# Reading an antibody interface with the ribonuclease P protein

The starting design is an antibody Fv that sits mainly against loops of its target, the protein component of bacterial ribonuclease P.

Target sequence: MLVLSLEADSASSTVLLALPRNCRLLKPGDFRRVFSSGKRSADVYFTVLARNNGLGRARLGLAISKKRCRRAVDRNHLKRLIRESFRESQTLLSGMDIVVLNKRFIPETRNRRYFVSLSKHWRVLIEKCGQSSPF

Starting design: VH: QVQLVQSGAEVKKPGASVKVSCKAFGYISLHVIIHWVRQAPGQGLEWVGWISIKKGDTNYAQKFQGRVTMTRDTSISTAYMELSRLRSDDTAVYYCARQIVGKPAFDIWGQGTMVTVSS VL: DIQMTQSPSSVSASVGDRVTIACRASESIDKDLNWYQQRPGKAPQLLIYAASNLHSGVPSRFSGSGSGTDFTLTINSLQPEDFATYYCQQIYSDPLTFGGGTKLEIK

This is the structural model for those sequences.
Amino acid sequence: MLVLSLEADSASSTVLLALPRNCRLLKPGDFRRVFSSGKRSADVYFTVLARNNGLGRARLGLAISKKRCRRAVDRNHLKRLIRESFRESQTLLSGMDIVVLNKRFIPETRNRRYFVSLSKHWRVLIEKCGQSSPF
Amino acid sequence: QVQLVQSGAEVKKPGASVKVSCKAFGYISLHVIIHWVRQAPGQGLEWVGWISIKKGDTNYAQKFQGRVTMTRDTSISTAYMELSRLRSDDTAVYYCARQIVGKPAFDIWGQGTMVTVSS
Amino acid sequence: DIQMTQSPSSVSASVGDRVTIACRASESIDKDLNWYQQRPGKAPQLLIYAASNLHSGVPSRFSGSGSGTDFTLTINSLQPEDFATYYCQQIYSDPLTFGGGTKLEIK
Repeated sequence: MLVLSLEADSASSTVLLALPRNCRLLKPGDFRRVFSSGKRSADVYFTVLARNNGLGRARLGLAISKKRCRRAVDRNHLKRLIRESFRESQTLLSGMDIVVLNKRFIPETRNRRYFVSLSKHWRVLIEKCGQSSPF
Repeated sequence: QVQLVQSGAEVKKPGASVKVSCKAFGYISLHVIIHWVRQAPGQGLEWVGWISIKKGDTNYAQKFQGRVTMTRDTSISTAYMELSRLRSDDTAVYYCARQIVGKPAFDIWGQGTMVTVSS
Repeated sequence: DIQMTQSPSSVSASVGDRVTIACRASESIDKDLNWYQQRPGKAPQLLIYAASNLHSGVPSRFSGSGSGTDFTLTINSLQPEDFATYYCQQIYSDPLTFGGGTKLEIK
């Protein structure tokens, strides 16, 4: 089980005003539940884990590893893209706790490819966590 | 129109287990979470945990971790809560309550099941 | 854990009175606050969700307000059926927690 999320949280907010605190996973126990029993969707860019949270909103955790993406500018770029995609789908994702992990960074990837990837992951995880799919 | 009907009262000795059922009637959706909430005599409400009906995921309050198991059988629209190693302070009315997934409240409650633990 | 404190613990009032019940969270819960009514011997029933929204079928004499840590349930022009115990509940984070209740009694 990976426990990566706490060290990255304070660094992830430097440039972006993307998500209010109430939409972020903050407690180690919440991360652990998603890691241990979450449903999984993965592709070349991301592994995304999600589970029902029993709340009336969606929450997002980021586990963006230096090991898989060495330069901070690239990690911050990924974090911004993930938060933007999440924010755009926030109503549809209500009731889910979601953790996004990066895969090995692929240089020169266009933003559209990341957005298409994340959008597909959201749809897959909505179905796997038992919510009605609006798609 | 939707109604949750729970199993009848139970009397148990310390150390035993109890399994309470909660059956849904009326319009039935699998996109719900069933919460379990208990109320000791003369006391307030205490959240025990929940089970998602479509996928069977669970989340238990730390106090009950290791003693509670929540299950469901979607073919008969029924959720279950089993509490083991009962002790006298587990005496309470146990309620099931529905939350539509992603909505912010428990909109339908069962009638409650009295569980009495006495030696 | 988020502690929910209700005040008063009980209140005596007459039919027609206006009653205000307070609920305070130990940390901000935004608007993720529900109110339930429990009549003696009965299950709780949802009155208000997300701090201020009336559940379907709830009379307009009930209203809720607040955000963050301080919340209020108001009952205008009490009716005989309103004598019950009222609970607030946060659904902001695990574990979900309830206030201690406010018993509304006939004077």

The heavy chain (HC) meets the target around Arg51 to Leu55, Ser94, and Lys128 to Ser132. The light chain (LC) reaches Asn22, Lys27, Arg33, Leu55 and Arg57. Antibody residues carry their chain label, target residues have none, and numbering is sequential along each chain. Every structure and binding effect here comes from a model's predictions, with nothing measured.

Each candidate is compared with the reference, the best design so far.

## Candidate 1: HC position 59

Changing HC asparagine 59 to arginine brings a large predicted loss in binding. This CDR-H2 asparagine grazes Arg33 and Arg51, whereas the variant cannot be placed reliably. A long, positive side chain is probably unwelcome beside those target arginines.

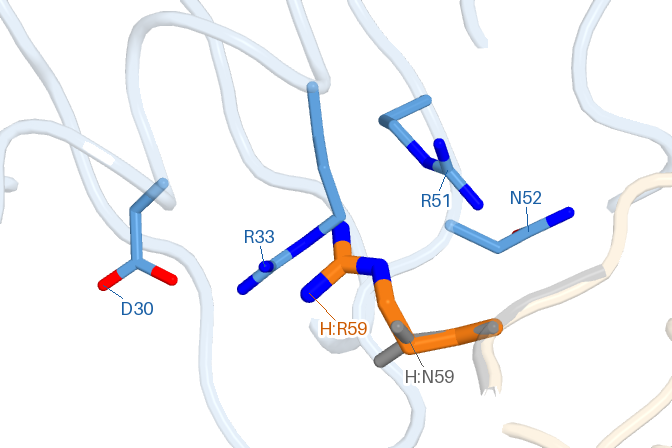
HC asparagine 59 (gray) to arginine (orange), overlaid on the reference pose, with target Asp30, Arg33, Arg51 and Asn52 in blue. Here and below, any dashes link polar atoms that lie close in one sampled model; the discussion ignores those that don't recur across predictions.

## Candidate 2: LC position 30

Introduced into CDR-L1, LC aspartate 30 to tyrosine greatly improves predicted binding. A hydrogen bond to Asn22 gives way to packing against it, while LC Asp94 loses its backbone bond to Lys27. A broad ring may suit Asn22's flat amide better than a carboxylate does. This becomes the reference.

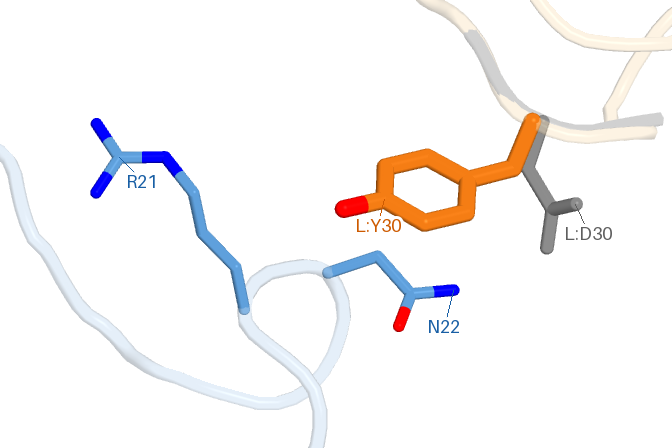
LC aspartate 30 to tyrosine, beside target Arg21 and Asn22.

## Candidate 3: HC position 33

The HC isoleucine 33 to phenylalanine variant is predicted to bind less tightly than the reference. In CDR-H1, isoleucine only brushes Gly54, while phenylalanine rests against Asn52 and Gly54. However, HC Gly102 loses its backbone hydrogen bond to Ser94, which may outweigh the added packing.

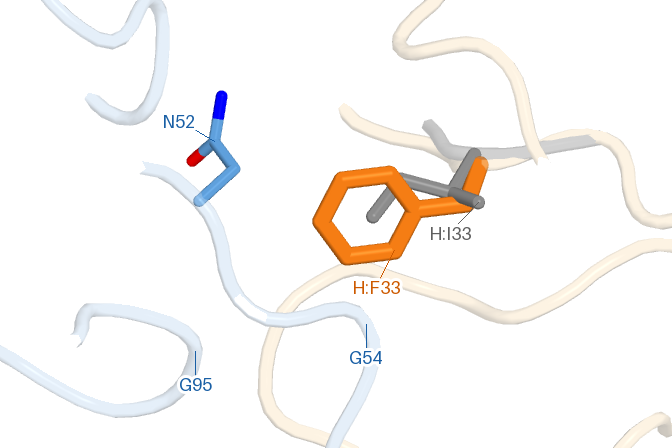
HC isoleucine 33 to phenylalanine, with target Asn52, Gly54 and Gly95.

## Candidate 4: LC position 92

The change is LC tyrosine 92 to tryptophan, and computed affinity falls sharply. Either CDR-L3 residue packs against Asn22 and Arg57 and bonds to Arg57 through its backbone. But LC Tyr30 loses its contact with Asn22, suggesting that the larger ring crowds its neighbor.

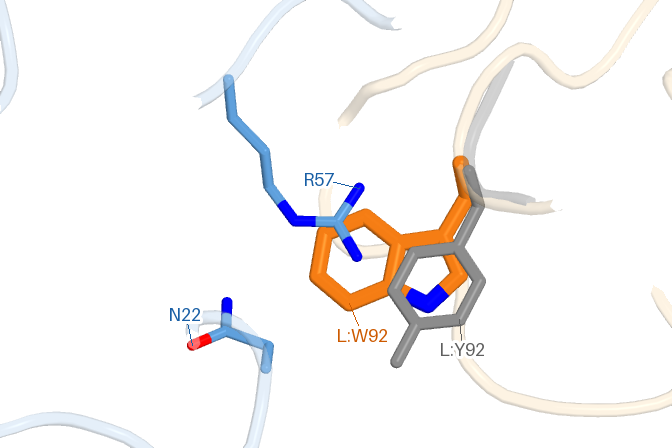
LC tyrosine 92 to tryptophan, with target Asn22 and Arg57.

## Candidate 5: HC position 50

When HC tryptophan 50 to histidine enters the reference, modelled binding is greatly weakened. The CDR-H2 tryptophan lies across Asn52, Asn53 and Gly54; with histidine, no dependable pose emerges. The smaller, more polar ring probably cannot cover this stretch.

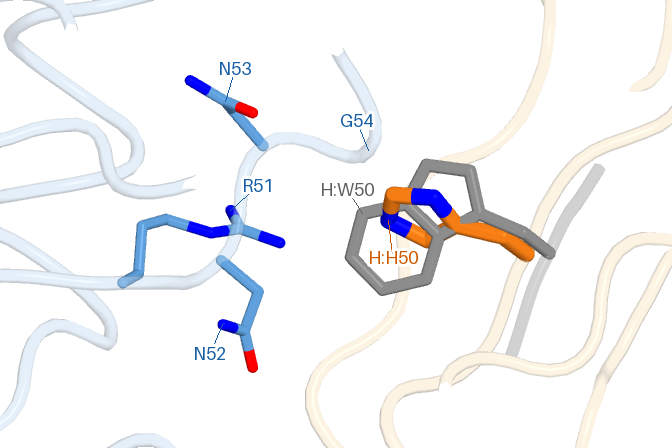
HC tryptophan 50 to histidine, along target Arg51 to Gly54.

## Candidate 6: HC position 102

Following HC glycine 102 to asparagine, the antibody is expected to bind more weakly. Glycine's backbone hydrogen bond to Ser94 becomes glancing contact with Gly56 and Ser94. HC Gln99 loses its bond to Leu55, and LC contacts rearrange around Asn22 and Arg57. CDR-H3 may need glycine's flexibility here.

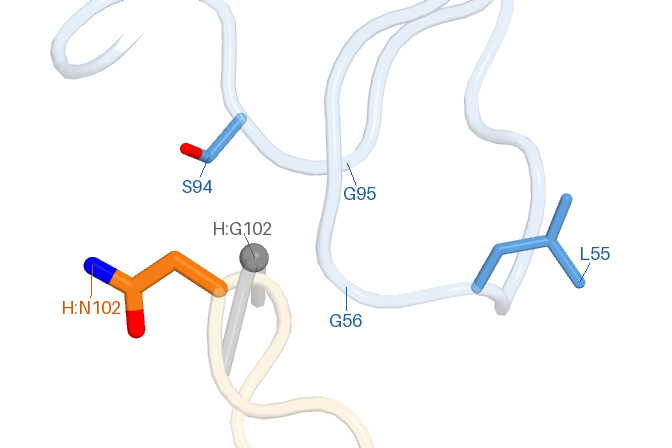
HC glycine 102 to asparagine, near target Gly56 and Ser94.

## Candidate 7: HC position 57

For HC aspartate 57 to asparagine, the predicted consequence is a large loss in binding. The CDR-H2 aspartate hydrogen-bonds to Asn52; asparagine finds no lasting contact, and the antibody sits differently. Their shapes are similar, so the negative charge probably matters.

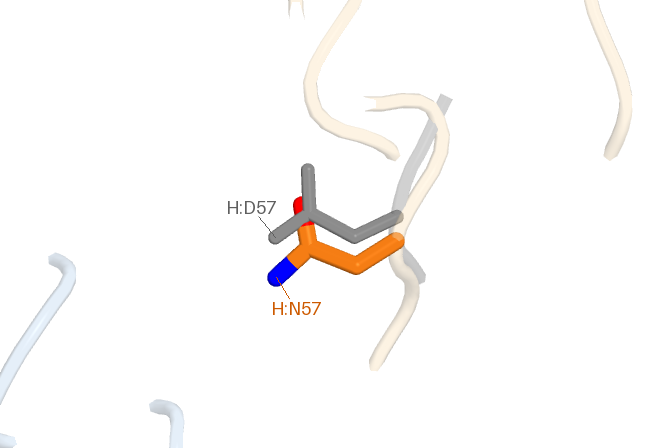
HC aspartate 57 to asparagine, with the reference overlaid on the new pose.

## Candidate 8: LC position 30

Once introduced, LC tyrosine 30 to serine impairs predicted binding. Serine only skims Asn22, where tyrosine packs against it. A hydroxyl on a short side chain seems a poor substitute for the ring.

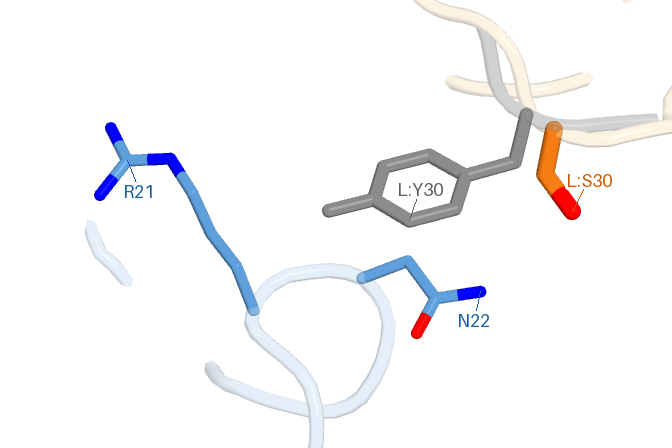
LC tyrosine 30 to serine, beside target Arg21 and Asn22.

## Candidate 9: LC position 91

The LC isoleucine 91 to valine variant binds far less tightly in the prediction. This CDR-L3 isoleucine packs against Leu55, while valine, a carbon smaller, scarcely reaches Leu55 or Arg57. Hydrogen bonds from HC Gln99 to Leu55 and HC Gly102 to Ser94 also disappear. New contacts from HC Pro104 and LC Asp94 apparently cannot compensate.

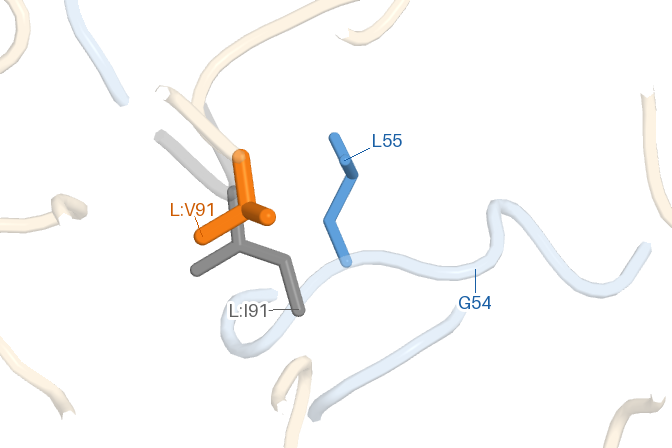
LC isoleucine 91 to valine, with target Gly54 and Leu55.

## Candidate 10: LC position 30

With LC tyrosine 30 changed to leucine, computed affinity drops steeply. Both side chains pack against Asn22, so the contacts do not explain the loss. Branched leucine may fit less well than a flat ring.

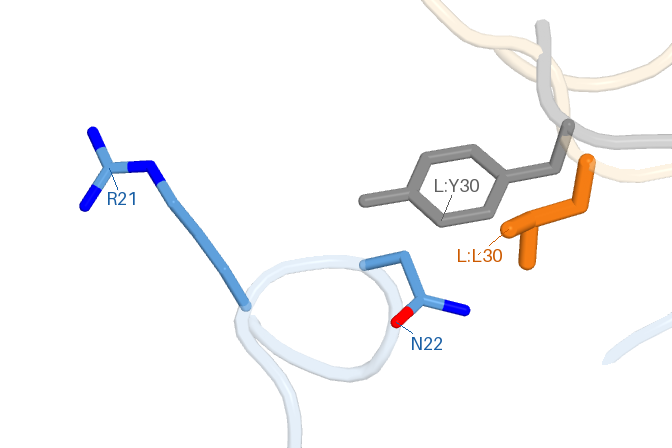
LC tyrosine 30 to leucine, beside target Arg21 and Asn22.

## Candidate 11: LC position 30

When LC tyrosine 30 to glycine is introduced, predicted binding weakens. Without a side chain, the position loses its Asn22 packing and keeps no consistent contact. Glycine and serine cost less than leucine, suggesting that a gap is easier to tolerate than ill-fitting bulk.

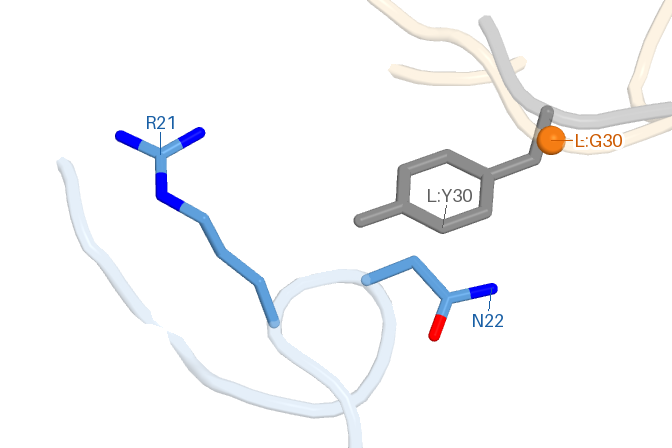
LC tyrosine 30 to glycine, beside target Arg21 and Asn22.

## Candidate 12: HC positions 31, 33 and 52

Following HC histidine 31 to arginine, HC isoleucine 33 to phenylalanine and HC serine 52 to tyrosine, the antibody is predicted to bind more strongly. All three enter the reference.

HC His31 bonds to Gly130's backbone and lies against Gln131 and Ser132; arginine instead bonds to Gln131's backbone. HC Phe33 again turns a light touch on Gly54 into packing with Asn52 and Gly54. In CDR-H2, HC Ser52 hardly reaches Asn52, while tyrosine rests on Gly130 and bonds to its backbone.

Elsewhere, HC Pro104 gains packing with Gly56, but contacts with Leu55 and Ser94 are lost. Phenylalanine alone is unfavorable, so context may matter, and no single change can take the credit.

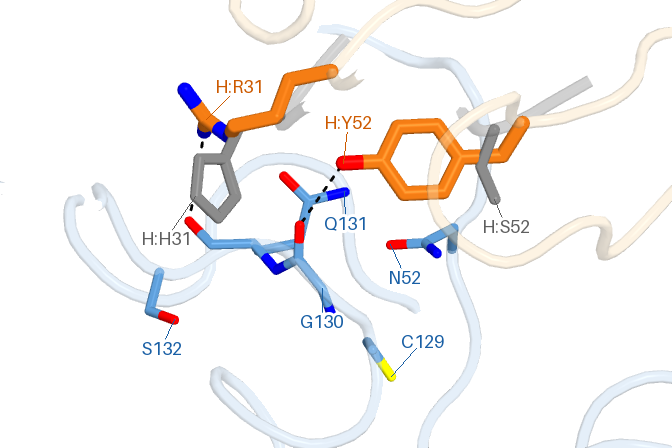
HC histidine 31 to arginine and HC serine 52 to tyrosine, with target Asn52 and Cys129 to Ser132.

## Candidate 13: HC position 99

Changing HC glutamine 99 to leucine yields a predicted gain in binding. This CDR-H3 position trades a hydrogen bond to Gly54's backbone for packing against Leu55. Leucine plausibly covers hydrophobic surface that LC Ile91 no longer packs against. HC Arg31 and HC Phe33 gain contacts, while HC Thr58, HC Pro104 and LC Tyr92 lose some. The change is carried forward.

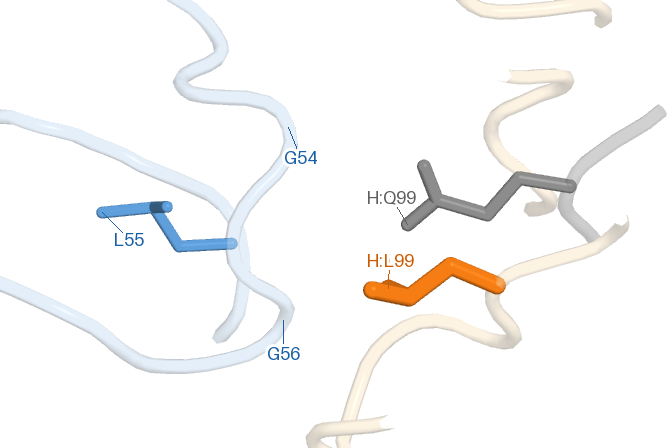
HC glutamine 99 to leucine, with target Gly54, Leu55 and Gly56.

## Candidate 14: HC position 55

Introduced into CDR-H2, HC lysine 55 to tryptophan impairs modelled binding. Tryptophan keeps lysine's packing against Cys129 and Gly130 and adds hydrogen bonds to the backbone of Lys128 and Cys129. However, HC Lys54 loses its bond to Ser132. That loss, or the missing positive charge, may outweigh the additions.

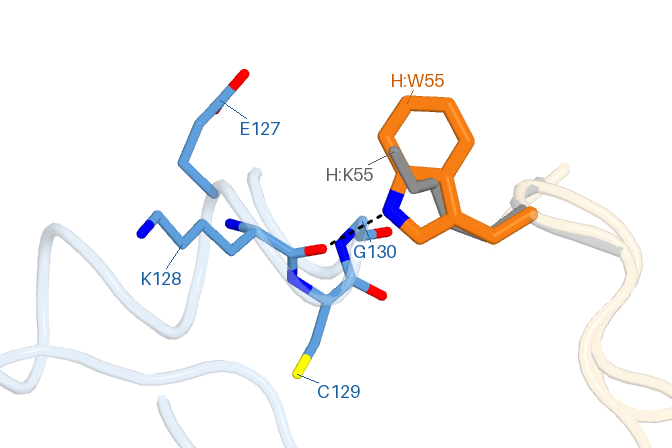
HC lysine 55 to tryptophan, along target Glu127 to Gly130.

## Candidate 15: HC positions 52 and 58, LC position 93

The variant combining HC tyrosine 52 to aspartate, HC threonine 58 to proline and LC serine 93 to alanine is predicted to bind far less tightly. HC Asp52 packs against and bonds to Asn52 but gives up tyrosine's hold on Gly130 and Gln131. The other two positions make only faint contact before and after. HC Arg31, HC Phe33 and HC Trp50 also lose contacts. Removing the ring is a plausible cause, though the changes cannot be separated.

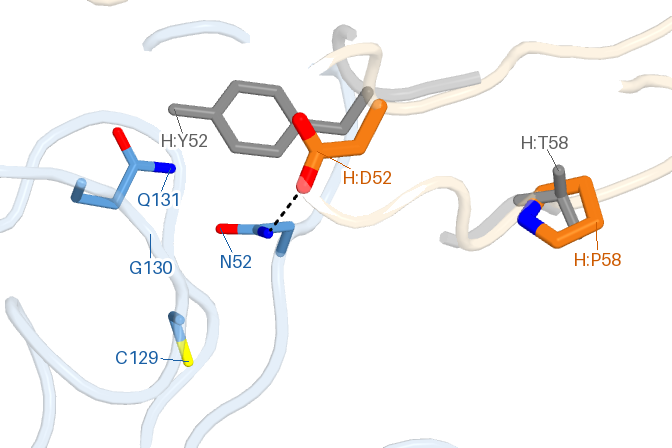
HC tyrosine 52 to aspartate and HC threonine 58 to proline, with target Asn52 and Cys129 to Gln131.

## Candidate 16: HC position 55

Here the change is HC lysine 55 to aspartate, and expected affinity falls. Packing against Cys129 and Gly130 gives way to a hydrogen bond with Asn52. HC Asp57 swaps its own Asn52 bond for a salt bridge to Arg51, which HC Thr58 also engages. As with tryptophan, new bonds seem not to replace what lysine offers.

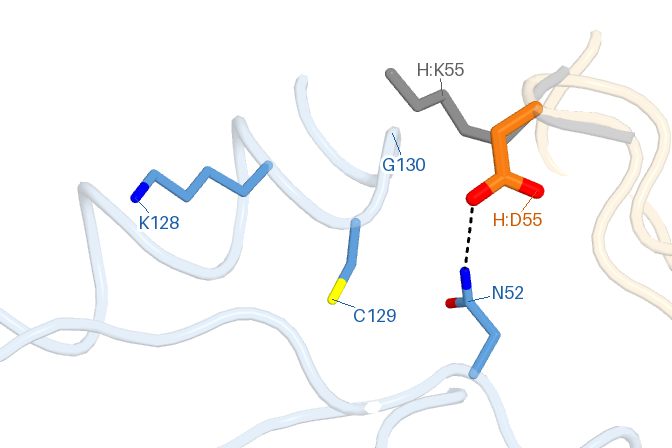
HC lysine 55 to aspartate, with target Asn52 and Lys128 to Gly130.

## Candidate 17: HC position 52

When HC tyrosine 52 to arginine is introduced, computed binding weakens. Arginine still lies against Asn52 and bonds to the backbone of Cys129 and Gly130, but lacks tyrosine's Gly130 packing and Gln131 contacts. HC Lys54 and HC Val101 also let go of Ser132 and Gln131, respectively, despite gains near Ser94. The ring probably supports this region better.

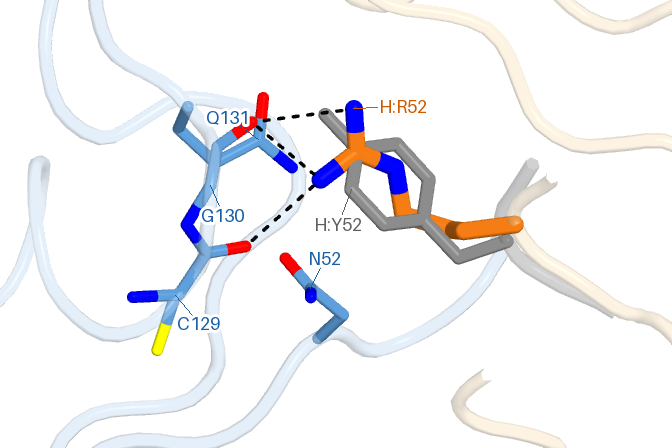
HC tyrosine 52 to arginine, with target Asn52 and Cys129 to Gln131.

## The best design

Candidate 13 ranks highest, with a confidently modelled interface and predicted binding far better than the start. It carries LC Tyr30, HC Arg31, HC Phe33, HC Tyr52 and HC Leu99.

Final design: VH: QVQLVQSGAEVKKPGASVKVSCKAFGYISLRVFIHWVRQAPGQGLEWVGWIYIKKGDTNYAQKFQGRVTMTRDTSISTAYMELSRLRSDDTAVYYCARLIVGKPAFDIWGQGTMVTVSS VL: DIQMTQSPSSVSASVGDRVTIACRASESIYKDLNWYQQRPGKAPQLLIYAASNLHSGVPSRFSGSGSGTDFTLTINSLQPEDFATYYCQQIYSDPLTFGGGTKLEIK

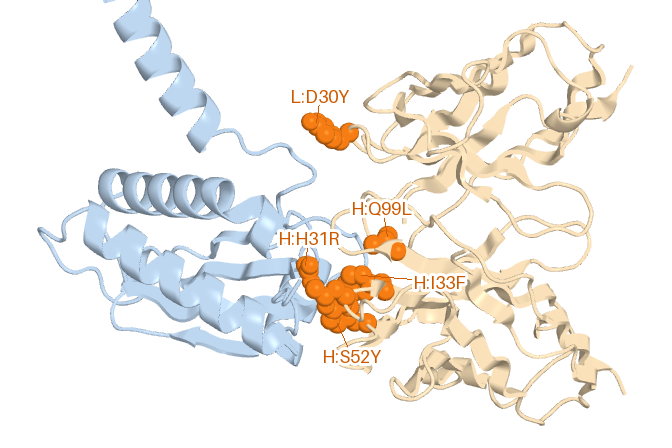
The final complex, with the target pale blue, the antibody pale orange and the changed side chains as orange spheres.

## What this target wants

The predictions favor aromatic rings against the target's asparagines and glycines. HC Trp50 and HC Phe33 cover Asn52 to Gly54, while HC Tyr52 bridges Asn52, Gly130 and Gln131, with HC Arg31 also holding Gln131. HC Arg31, HC Phe33 and HC Tyr52 are favored as a set. Against Asn22, tyrosine is preferred at both LC positions 30 and 92.

Around Leu55, the model favors hydrophobic HC Leu99, with isoleucine kept at LC position 91 and flexible glycine at HC position 102. It also prefers negative HC Asp57 beside Asn52, and long, positive HC Lys55 along Cys129 and Gly130.

The predictions argue against arginine at HC position 59, shrinking HC Trp50 or LC Ile91, enlarging LC Tyr92, and replacing the rings of LC Tyr30 or HC Tyr52. An added contact is best judged alongside whatever its neighbors give up.